Scientist: The target is ribose-5-phosphate isomerase A from Sphingomonadaceae: MVECLHDPGTIAALKRAAADAAIARVEDGMLVGLGTGTTVSFLIAGLGRRVTAGLRIEIVATSHATVRQAAAAGLPIRPFNSLASVDLAIDGADELDVQLRAIKGHGGAMLREKIVAAAAAHMVAIIDASKEVVTLGRGVLPVETLPFAATFVAHRVEALGASVSMRMAGNVPYRTDQNNIVLDCGFGALADPEGLASALSAIPGVLGHGLFLDEIDAAFVGRRDGVAHLIRAAQGVIL

The starting nanobody, numbered sequentially along its chain, is: EVQLVESGGGVVQPGGSLRLSCVASRISFDDYYMAWYRQTPGNQRDWLATILEDGSGLYADSVKGRFTVSRDNAKNTVYLQMNSLRPEDTALYYCRDLSDNYWGQGTLVTVSS

A model of the two together, with the target as the first chain:
Amino acid sequence: MVECLHDPGTIAALKRAAADAAIARVEDGMLVGLGTGTTVSFLIAGLGRRVTAGLRIEIVATSHATVRQAAAAGLPIRPFNSLASVDLAIDGADELDVQLRAIKGHGGAMLREKIVAAAAAHMVAIIDASKEVVTLGRGVLPVETLPFAATFVAHRVEALGASVSMRMAGNVPYRTDQNNIVLDCGFGALADPEGLASALSAIPGVLGHGLFLDEIDAAFVGRRDGVAHLIRAAQGVIL
Amino acid sequence: EVQLVESGGGVVQPGGSLRLSCVASRISFDDYYMAWYRQTPGNQRDWLATILEDGSGLYADSVKGRFTVSRDNAKNTVYLQMNSLRPEDTALYYCRDLSDNYWGQGTLVTVSS
């Protein structure tokens, strides 16, 4: 008989541990914004089990993929379009620094994710340790743009110092749930993320970008030695 | 207080079509996701499709391309058009307002020759 081995150091185990820590913060009566991605999939499954066991919550989804997963898990879902706020938002990130600034958008849902994060009384990131960075910009920075403006925005972003590629789904351009284009922008290490975010937002046709500089209030980080709980203080992060 | 009434089930041959209806009282579909599920005896209810607030549909892989969800807001009615039906589609079909846990009694679909 082959023994079933659980390795708590695997990336999947670290994602589950971060998600489980966030699940423990969800209380009866909350309206919870749920992000998109593989770490959020563990969160959705876990919340589904808690709702089956009697937890009373509603969720707001950040993508069609999250609606599908949450519906399959039996979670009550409200559309965001008639809401001004949520109690708690929980989402993953592609990069997170020590100041709880993040890059998001590899899943293609960054526009709705930022909207829900901004509407949340409390925004919590869930990541595994592989997403921790000293300096943002290890990977690409996604930019969501109207299709009308895609070439114009690409040239303007190149002038800011990036290599720019249009995100593809096979042989056709990738389209977000809002039917927009995503540009994957390689800036390298970001010396001034706040200045870059301002410059991106000023380009006509940019609907959103992957820099989450002020939205994240706390994070659960799945590390080999346990889950770290990082909290943004008024002037920085305190452990 | 919200009542969901499914109808349109019946017996159909393989390859056939049916259109299910779900009439809701006391809600506006503009503010809610409506969904279809199905259940066979001894199993949990399986999600099939959701109609979003903008009228677009999301589908489970098992029914994508064969089933279409739509709505008529003037009638407070959601539809499930089922084409190319197979014997494994035999089940009780339910609609649900995804914002709560209310379920109707369902409508039976039997696919057999």
């Amino acid at each position: 008989m082959v023994e079933c081995l659980h390795d708590p150091g695997t990336i999947a185990a670290l994602k589950r541990a971060a998600a489980d820590a966030a699940i423990a913060r969800v209380e009866d009566g909350m309206l919870v914004g749920l992000g998109t991605g593989t770490t959020v999939s563990f969160l959705i499954a876990g919340l589904g089990r808690r709702v089956t066991a009697g937890l009373r919550i509603e969720i707001v989804a950040t993508s069609h993929a999250t609606v599908r997963q949450a519906a399959a898990a039996g979670l009550p879902i409200r559309p965001f379009n008639s809401l001004a706020s949520v109690d708690l938002a929980i989402d993953g990130a592609d990069e997170l620094d020590v100041q709880l600034r993040a890059i998001k958008g590899h899943g293609g849902a960054m526009l709705r994710e930022k909207i829900v994060a901004a509407a949340a009384a409390h925004m919590v990131a869930i990541i595994d340790a592989s997403k921790e960075v000293v300096t943002l910009g290890r990977g690409v920075l996604p930019v969501e743009t109207l299709p009308f403006a895609a070439t114009f925005v690409a040239h303007r972003v190149e002038a800011l110092g990036a290599s720019v590629s249009m995100r593809m789904a096979g042989n056709v351009p990738y389209r977000t749930d809002q039917n927009n284009i995503v540009l994957d922008c390689g800036f390298g290490a970001l010396a001034d993320p706040e200045g870059l975010a301002s410059a991106l937002s000023a380009i006509p046709g940019v609907l959103g970008h992957g820099l989450f500089l002020d939205e994240i209030d706390a994070a659960f980080v799945g590390r080999r030695d346990g889950v770290a709980h990082l909290i943004r203080a008024a002037q920085g992060v305190i452990l | 207080e919200v009542q969901l009434v499914e109808s349109g089930g019946g017996v159909v041959q393989p390859g056939g079509s049916l259109r299910l209806s779900c009439v809701a009282s006391r809600i506006s579909f503009d503010d809610y996701y409506m969904a279809w599920y199905r259940q066979t005896p001894g199993n949990q209810r399986d999600w099939l499709a959701t109609i979003l607030e903008d009228g677009s549909g999301l589908y489970a892989d098992s029914v994508k391309g064969r089933f279409t969800v739509s709505r008529d807001n003037a009638k407070n009615t959601v539809y499930l058009q089922m084409n190319s039906l197979r014997p494994e589609d035999t089940a009780l079909y339910y609609c649900r307002d995804l914002s709560d846990n209310y379920w109707g009694q369902g409508t039976l679909v039997t696919v057999s020759s």

Colleague: Every structure and outcome here is predicted, and none comes from a measurement.

Scientist: The first mutant is L52E in CDR2, where the binder's Leu52 rests against the target's His64. What happens?

Colleague: It is predicted to be strongly deleterious. No reliable binding pose emerges, perhaps because a charged carboxylate is a poor substitute for a nonpolar surface against that ring.

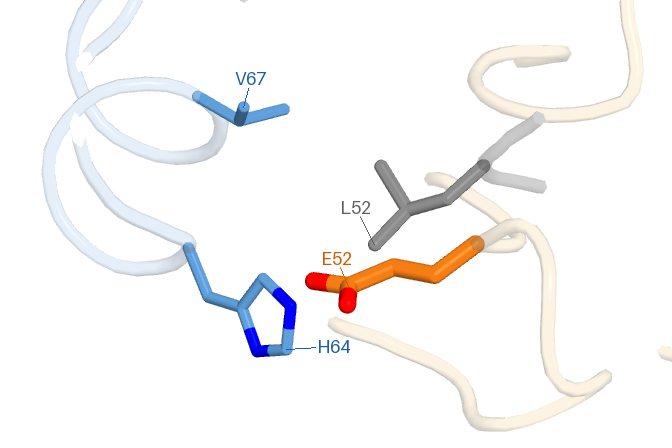
L52E is shown near target His64 and Val67, with the old side chain gray, the new one orange and target residues blue. The close-ups each come from a single predicted structure, whose polar contacts are dashed; the discussion ignores those that don't recur across predictions.

Scientist: What about D31T in CDR1? Asp31 only grazes target Pro79.

Colleague: The prediction is neutral. Threonine brushes Pro79 just as lightly, so this peripheral position probably contributes little.

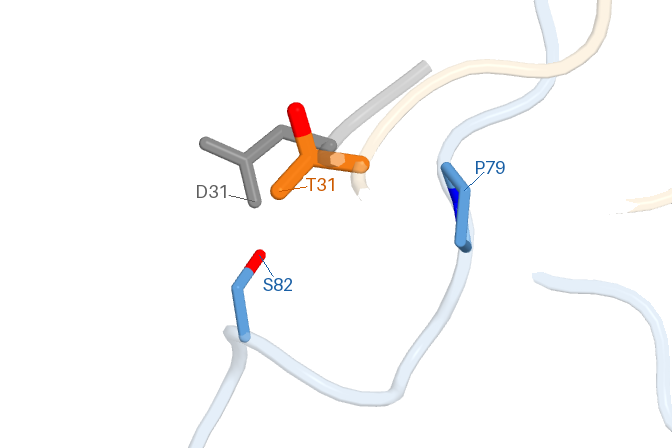
D31T is shown with target Pro79 and Ser82.

Scientist: Also in CDR1, Tyr33 lies against target Val67, Ile77 and Pro79. How does Y33L fare?

Colleague: A large deleterious effect is predicted, with no dependable model of the complex. Leucine is hydrophobic, but presumably cannot cover that patch as a broad ring does.

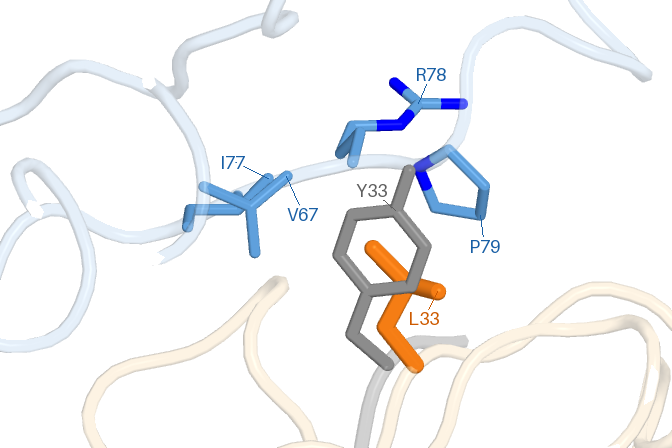
Y33L is shown with target Val67, Ile77, Arg78 and Pro79.

Scientist: And D100M in CDR3, where Asp100 has no consistent contact with the target?

Colleague: That swap is predicted to be neutral. Methionine finds no lasting partner either, which likely explains it. The starting design remains the incumbent.

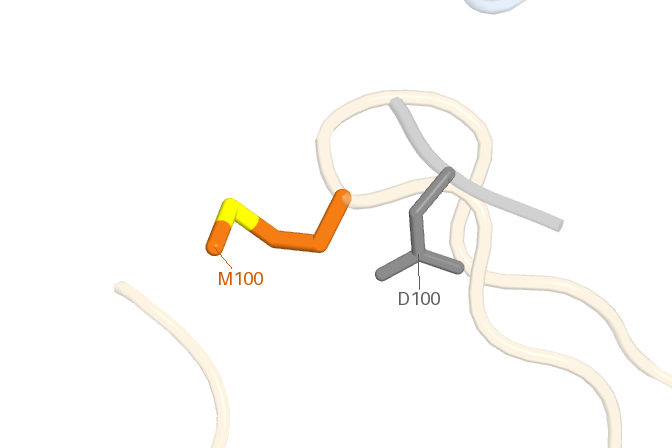
D100M is shown with no target residue near enough to draw.

Scientist: Next is L58S. In CDR2, Leu58 touches target His64 and Val67.

Colleague: Serine is predicted to be severely deleterious, leaving the binder's placement uncertain. A small polar group probably leaves the surface around Val67 uncovered.

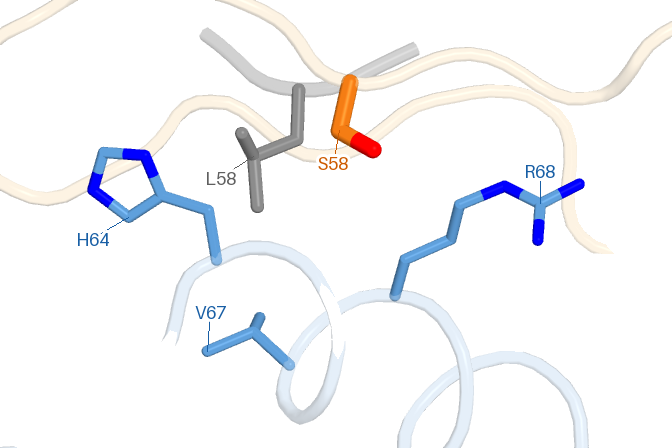
L58S is shown with target His64, Val67 and Arg68.

Scientist: Leu98 in CDR3 sits against target Ala71 and Ile77, and its backbone hydrogen-bonds to that of Ile77. What does L98W do?

Colleague: It is predicted to be strongly beneficial and becomes the incumbent. Tryptophan trades those contacts for packing against target Glu58, Arg78 and Pro79. Meanwhile, binder Tyr32 meets target Pro79 and Asn81, and binder Glu53 hydrogen-bonds to target His64. The large ring may favor a shifted fit that engages the other loops.

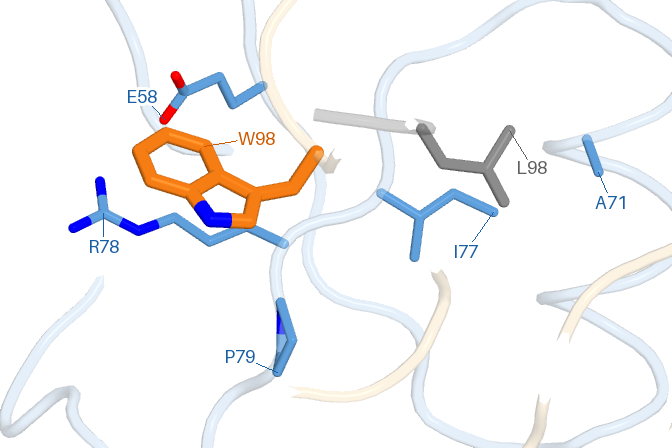
L98W is shown with target Glu58, Ala71, Ile77, Arg78 and Pro79.

Scientist: On that background, what about L52E+E53N in CDR2? Both old residues lean on target His64; Glu53 also hydrogen-bonds to it and forms a salt bridge with target Arg112.

Colleague: The pair is predicted to be highly deleterious, with no trustworthy pose. L52E could account for that, given its earlier result, but the share due to E53N is unknown.

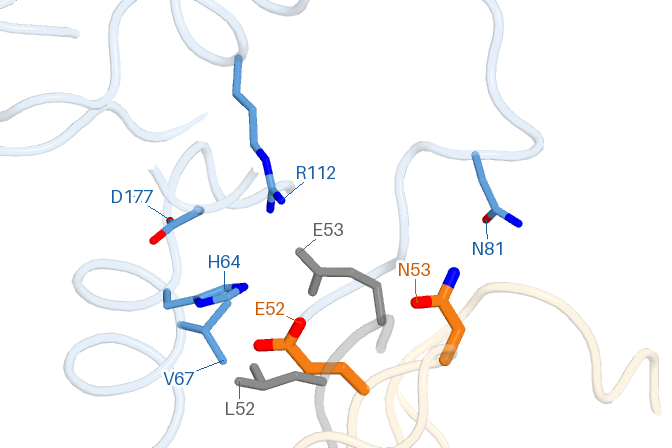
L52E+E53N is overlaid on the earlier design's pose, with target His64, Val67, Asn81, Arg112 and Asp177.

Scientist: The incumbent's Tyr33 still covers target Val67, Ile77 and Pro79. What comes of Y33V?

Colleague: Valine is predicted to be strongly deleterious, and no clear binding mode appears. With two smaller aliphatic residues faring alike, tyrosine's size or aromatic ring seems to matter.

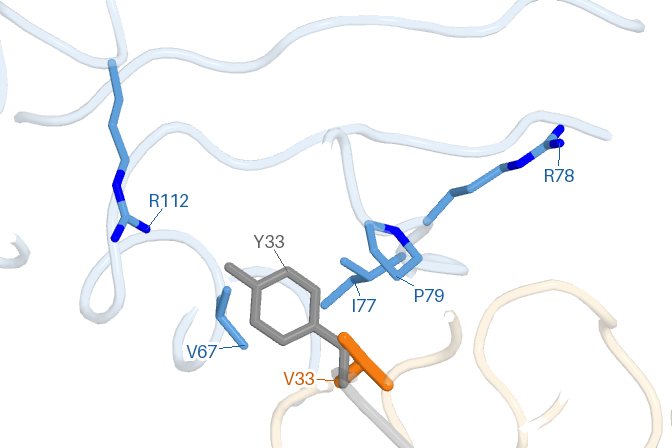
Y33V is shown with target Val67, Ile77, Arg78, Pro79 and Arg112.

Scientist: Now E53N+W98M. Glu53 engages target His64 and Arg112, while Trp98 rests on target Glu58, Arg78 and Pro79.

Colleague: Together they are predicted to be beneficial, and both carry forward in the new incumbent. Asn53 hydrogen-bonds to target Asn81. Met98 recovers leucine's contacts with target Ala71 and Ile77, including the backbone bond, and binder Ser99 adds a backbone bond to Ile77. Binder Tyr32 loses its packing against target Pro79 and Asn81, as Tyr33 does against Val67. Better backbone pairing may outweigh those losses, though neither swap can be credited alone.

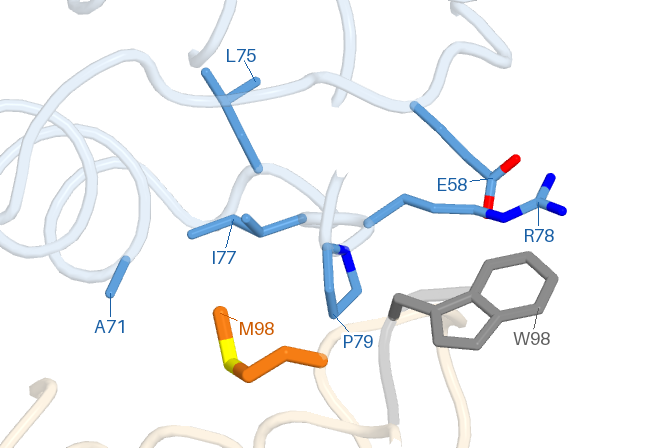
W98M is shown with target Glu58, Ala71, Leu75, Ile77, Arg78 and Pro79.

Scientist: How about L52E+S99T? Leu52 contacts target His64, and Ser99 in CDR3 has that backbone bond to Ile77.

Colleague: The predicted effect is heavily deleterious. Glu52 only skims target His64 and Val67. Thr99 hydrogen-bonds to the Ile77 backbone and touches target Arg78 and Pro79. Binder Tyr33 regains Val67, binder Asn53 reaches Pro79, and binder Asp100 forms a salt bridge with Arg78. These gains apparently cannot offset replacing Leu52.

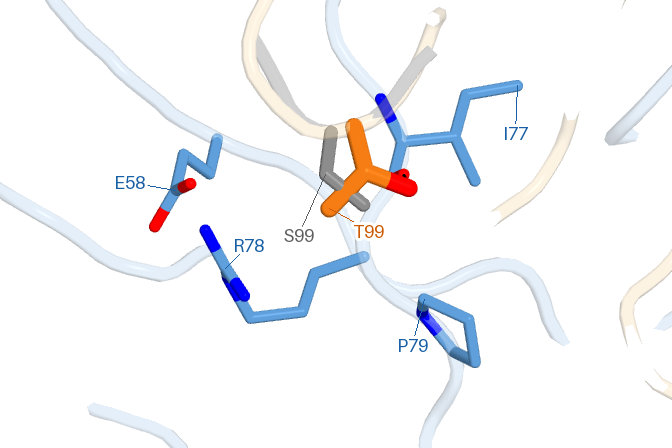
S99T is shown with target Glu58, Ile77, Arg78 and Pro79.

Scientist: And S99T alone, replacing the serine paired with target Ile77?

Colleague: It is predicted to be neutral, so serine stays. Thr99, Asn53 and Asp100 make the same contacts as in the double mutant, and binder Asn101 meets target Pro76. The contacts don't explain the lack of gain, but the result points to L52E as the pair's liability.

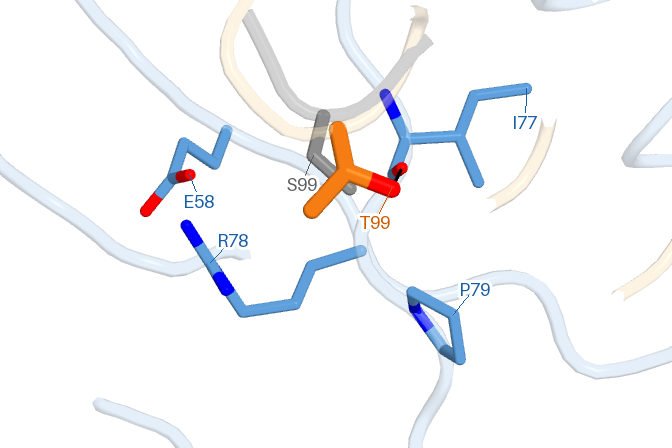
S99T alone is shown with target Glu58, Ile77, Arg78 and Pro79.

Scientist: What does L52E alone do to this incumbent, with Leu52 against target His64?

Colleague: The prediction is again strongly deleterious. Glu52 does hydrogen-bond to His64, but that probably fails to repay the lost nonpolar packing and the cost of stripping water from a charge.

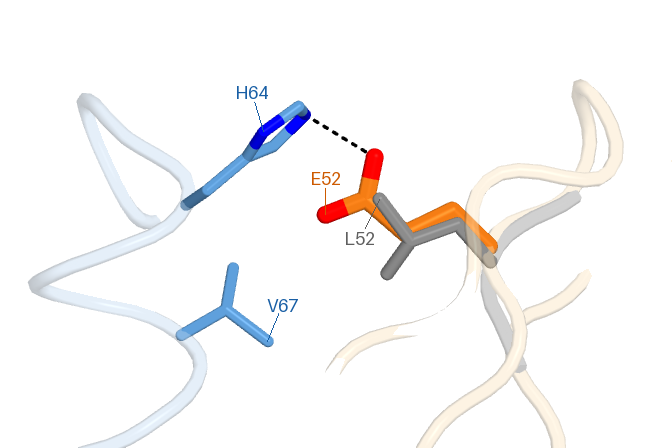
L52E is shown with target His64 and Val67.

Scientist: Binder Leu58 now touches target His64, Val67 and Arg68. What about L58H?

Colleague: Histidine is predicted to be deleterious. It keeps contact with His64 and Arg68 and hydrogen-bonds to the latter, but loses Val67. As with serine, hydrophobic cover of that valine may be what is missing.

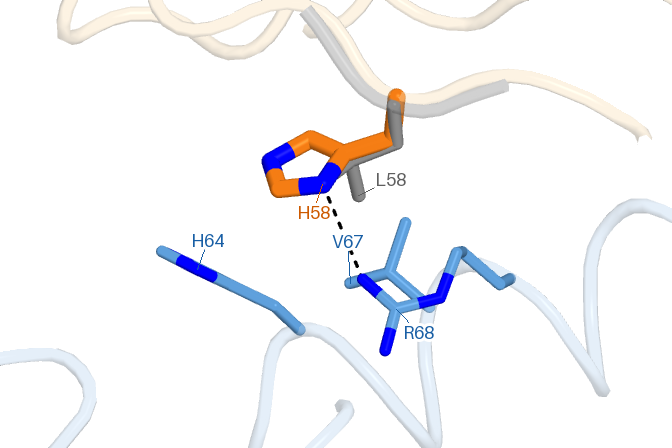
L58H is shown with target His64, Val67 and Arg68.

Scientist: And L52N+L58H? Both leucines contact target His64, with Leu58 also reaching Val67 and Arg68.

Colleague: This mutant is predicted to be severely deleterious, and its pose is unresolved. The drop exceeds that of L58H alone, suggesting that even an uncharged polar residue suits position 52 poorly.

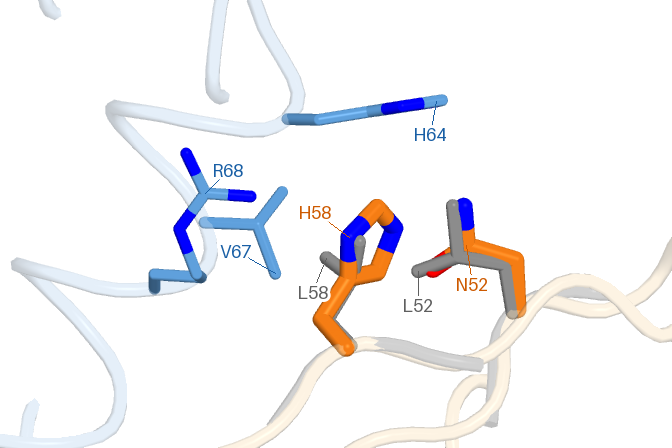
L52N+L58H is overlaid on the earlier design's pose, with target His64, Val67 and Arg68.

Scientist: Which design is best overall?

Colleague: The one carrying E53N+L98M relative to the start, a combination predicted to be strongly beneficial, with a confidently modelled interface: EVQLVESGGGVVQPGGSLRLSCVASRISFDDYYMAWYRQTPGNQRDWLATILNDGSGLYADSVKGRFTVSRDNAKNTVYLQMNSLRPEDTALYYCRDMSDNYWGQGTLVTVSS

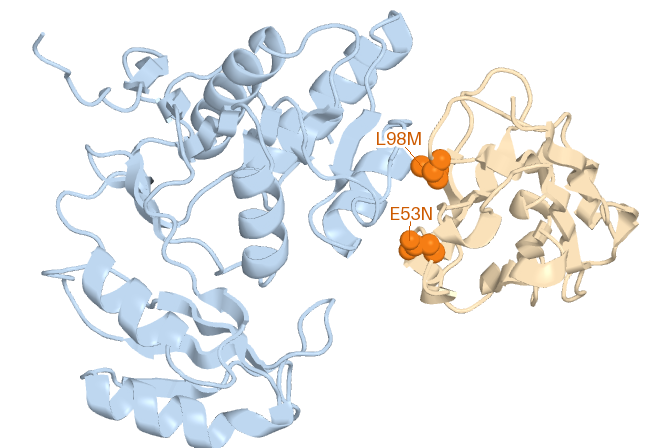
The final complex is shown with the target pale blue, the binder pale orange and the E53N+L98M side chains as orange spheres.

Scientist: So what does this target want from a binder?

Colleague: The predictions favor nonpolar cover of the target's helix around His64 and Val67 and the following loop at Ile77 and Pro79. On the binder, that means leucines at 52 and 58 and tyrosine's broad ring at 33. Framework Trp47 lies against target Arg68, Ala71 and Ala72, while binder Tyr37 and Arg96 hydrogen-bond to the target backbone at Ala71 and Gly74, respectively, although no swap tests those positions.

At binder position 98, tryptophan is favored over leucine. Methionine combined with Asn53 does better still, with Met98 and Ser99 pairing with the backbone of target Ile77. The swaps at binder positions 31, 99 and 100 make little difference alone. The predictions argue against smaller aliphatic residues at 33 and polar or charged replacements for Leu52 and Leu58, even when they offer a new hydrogen bond.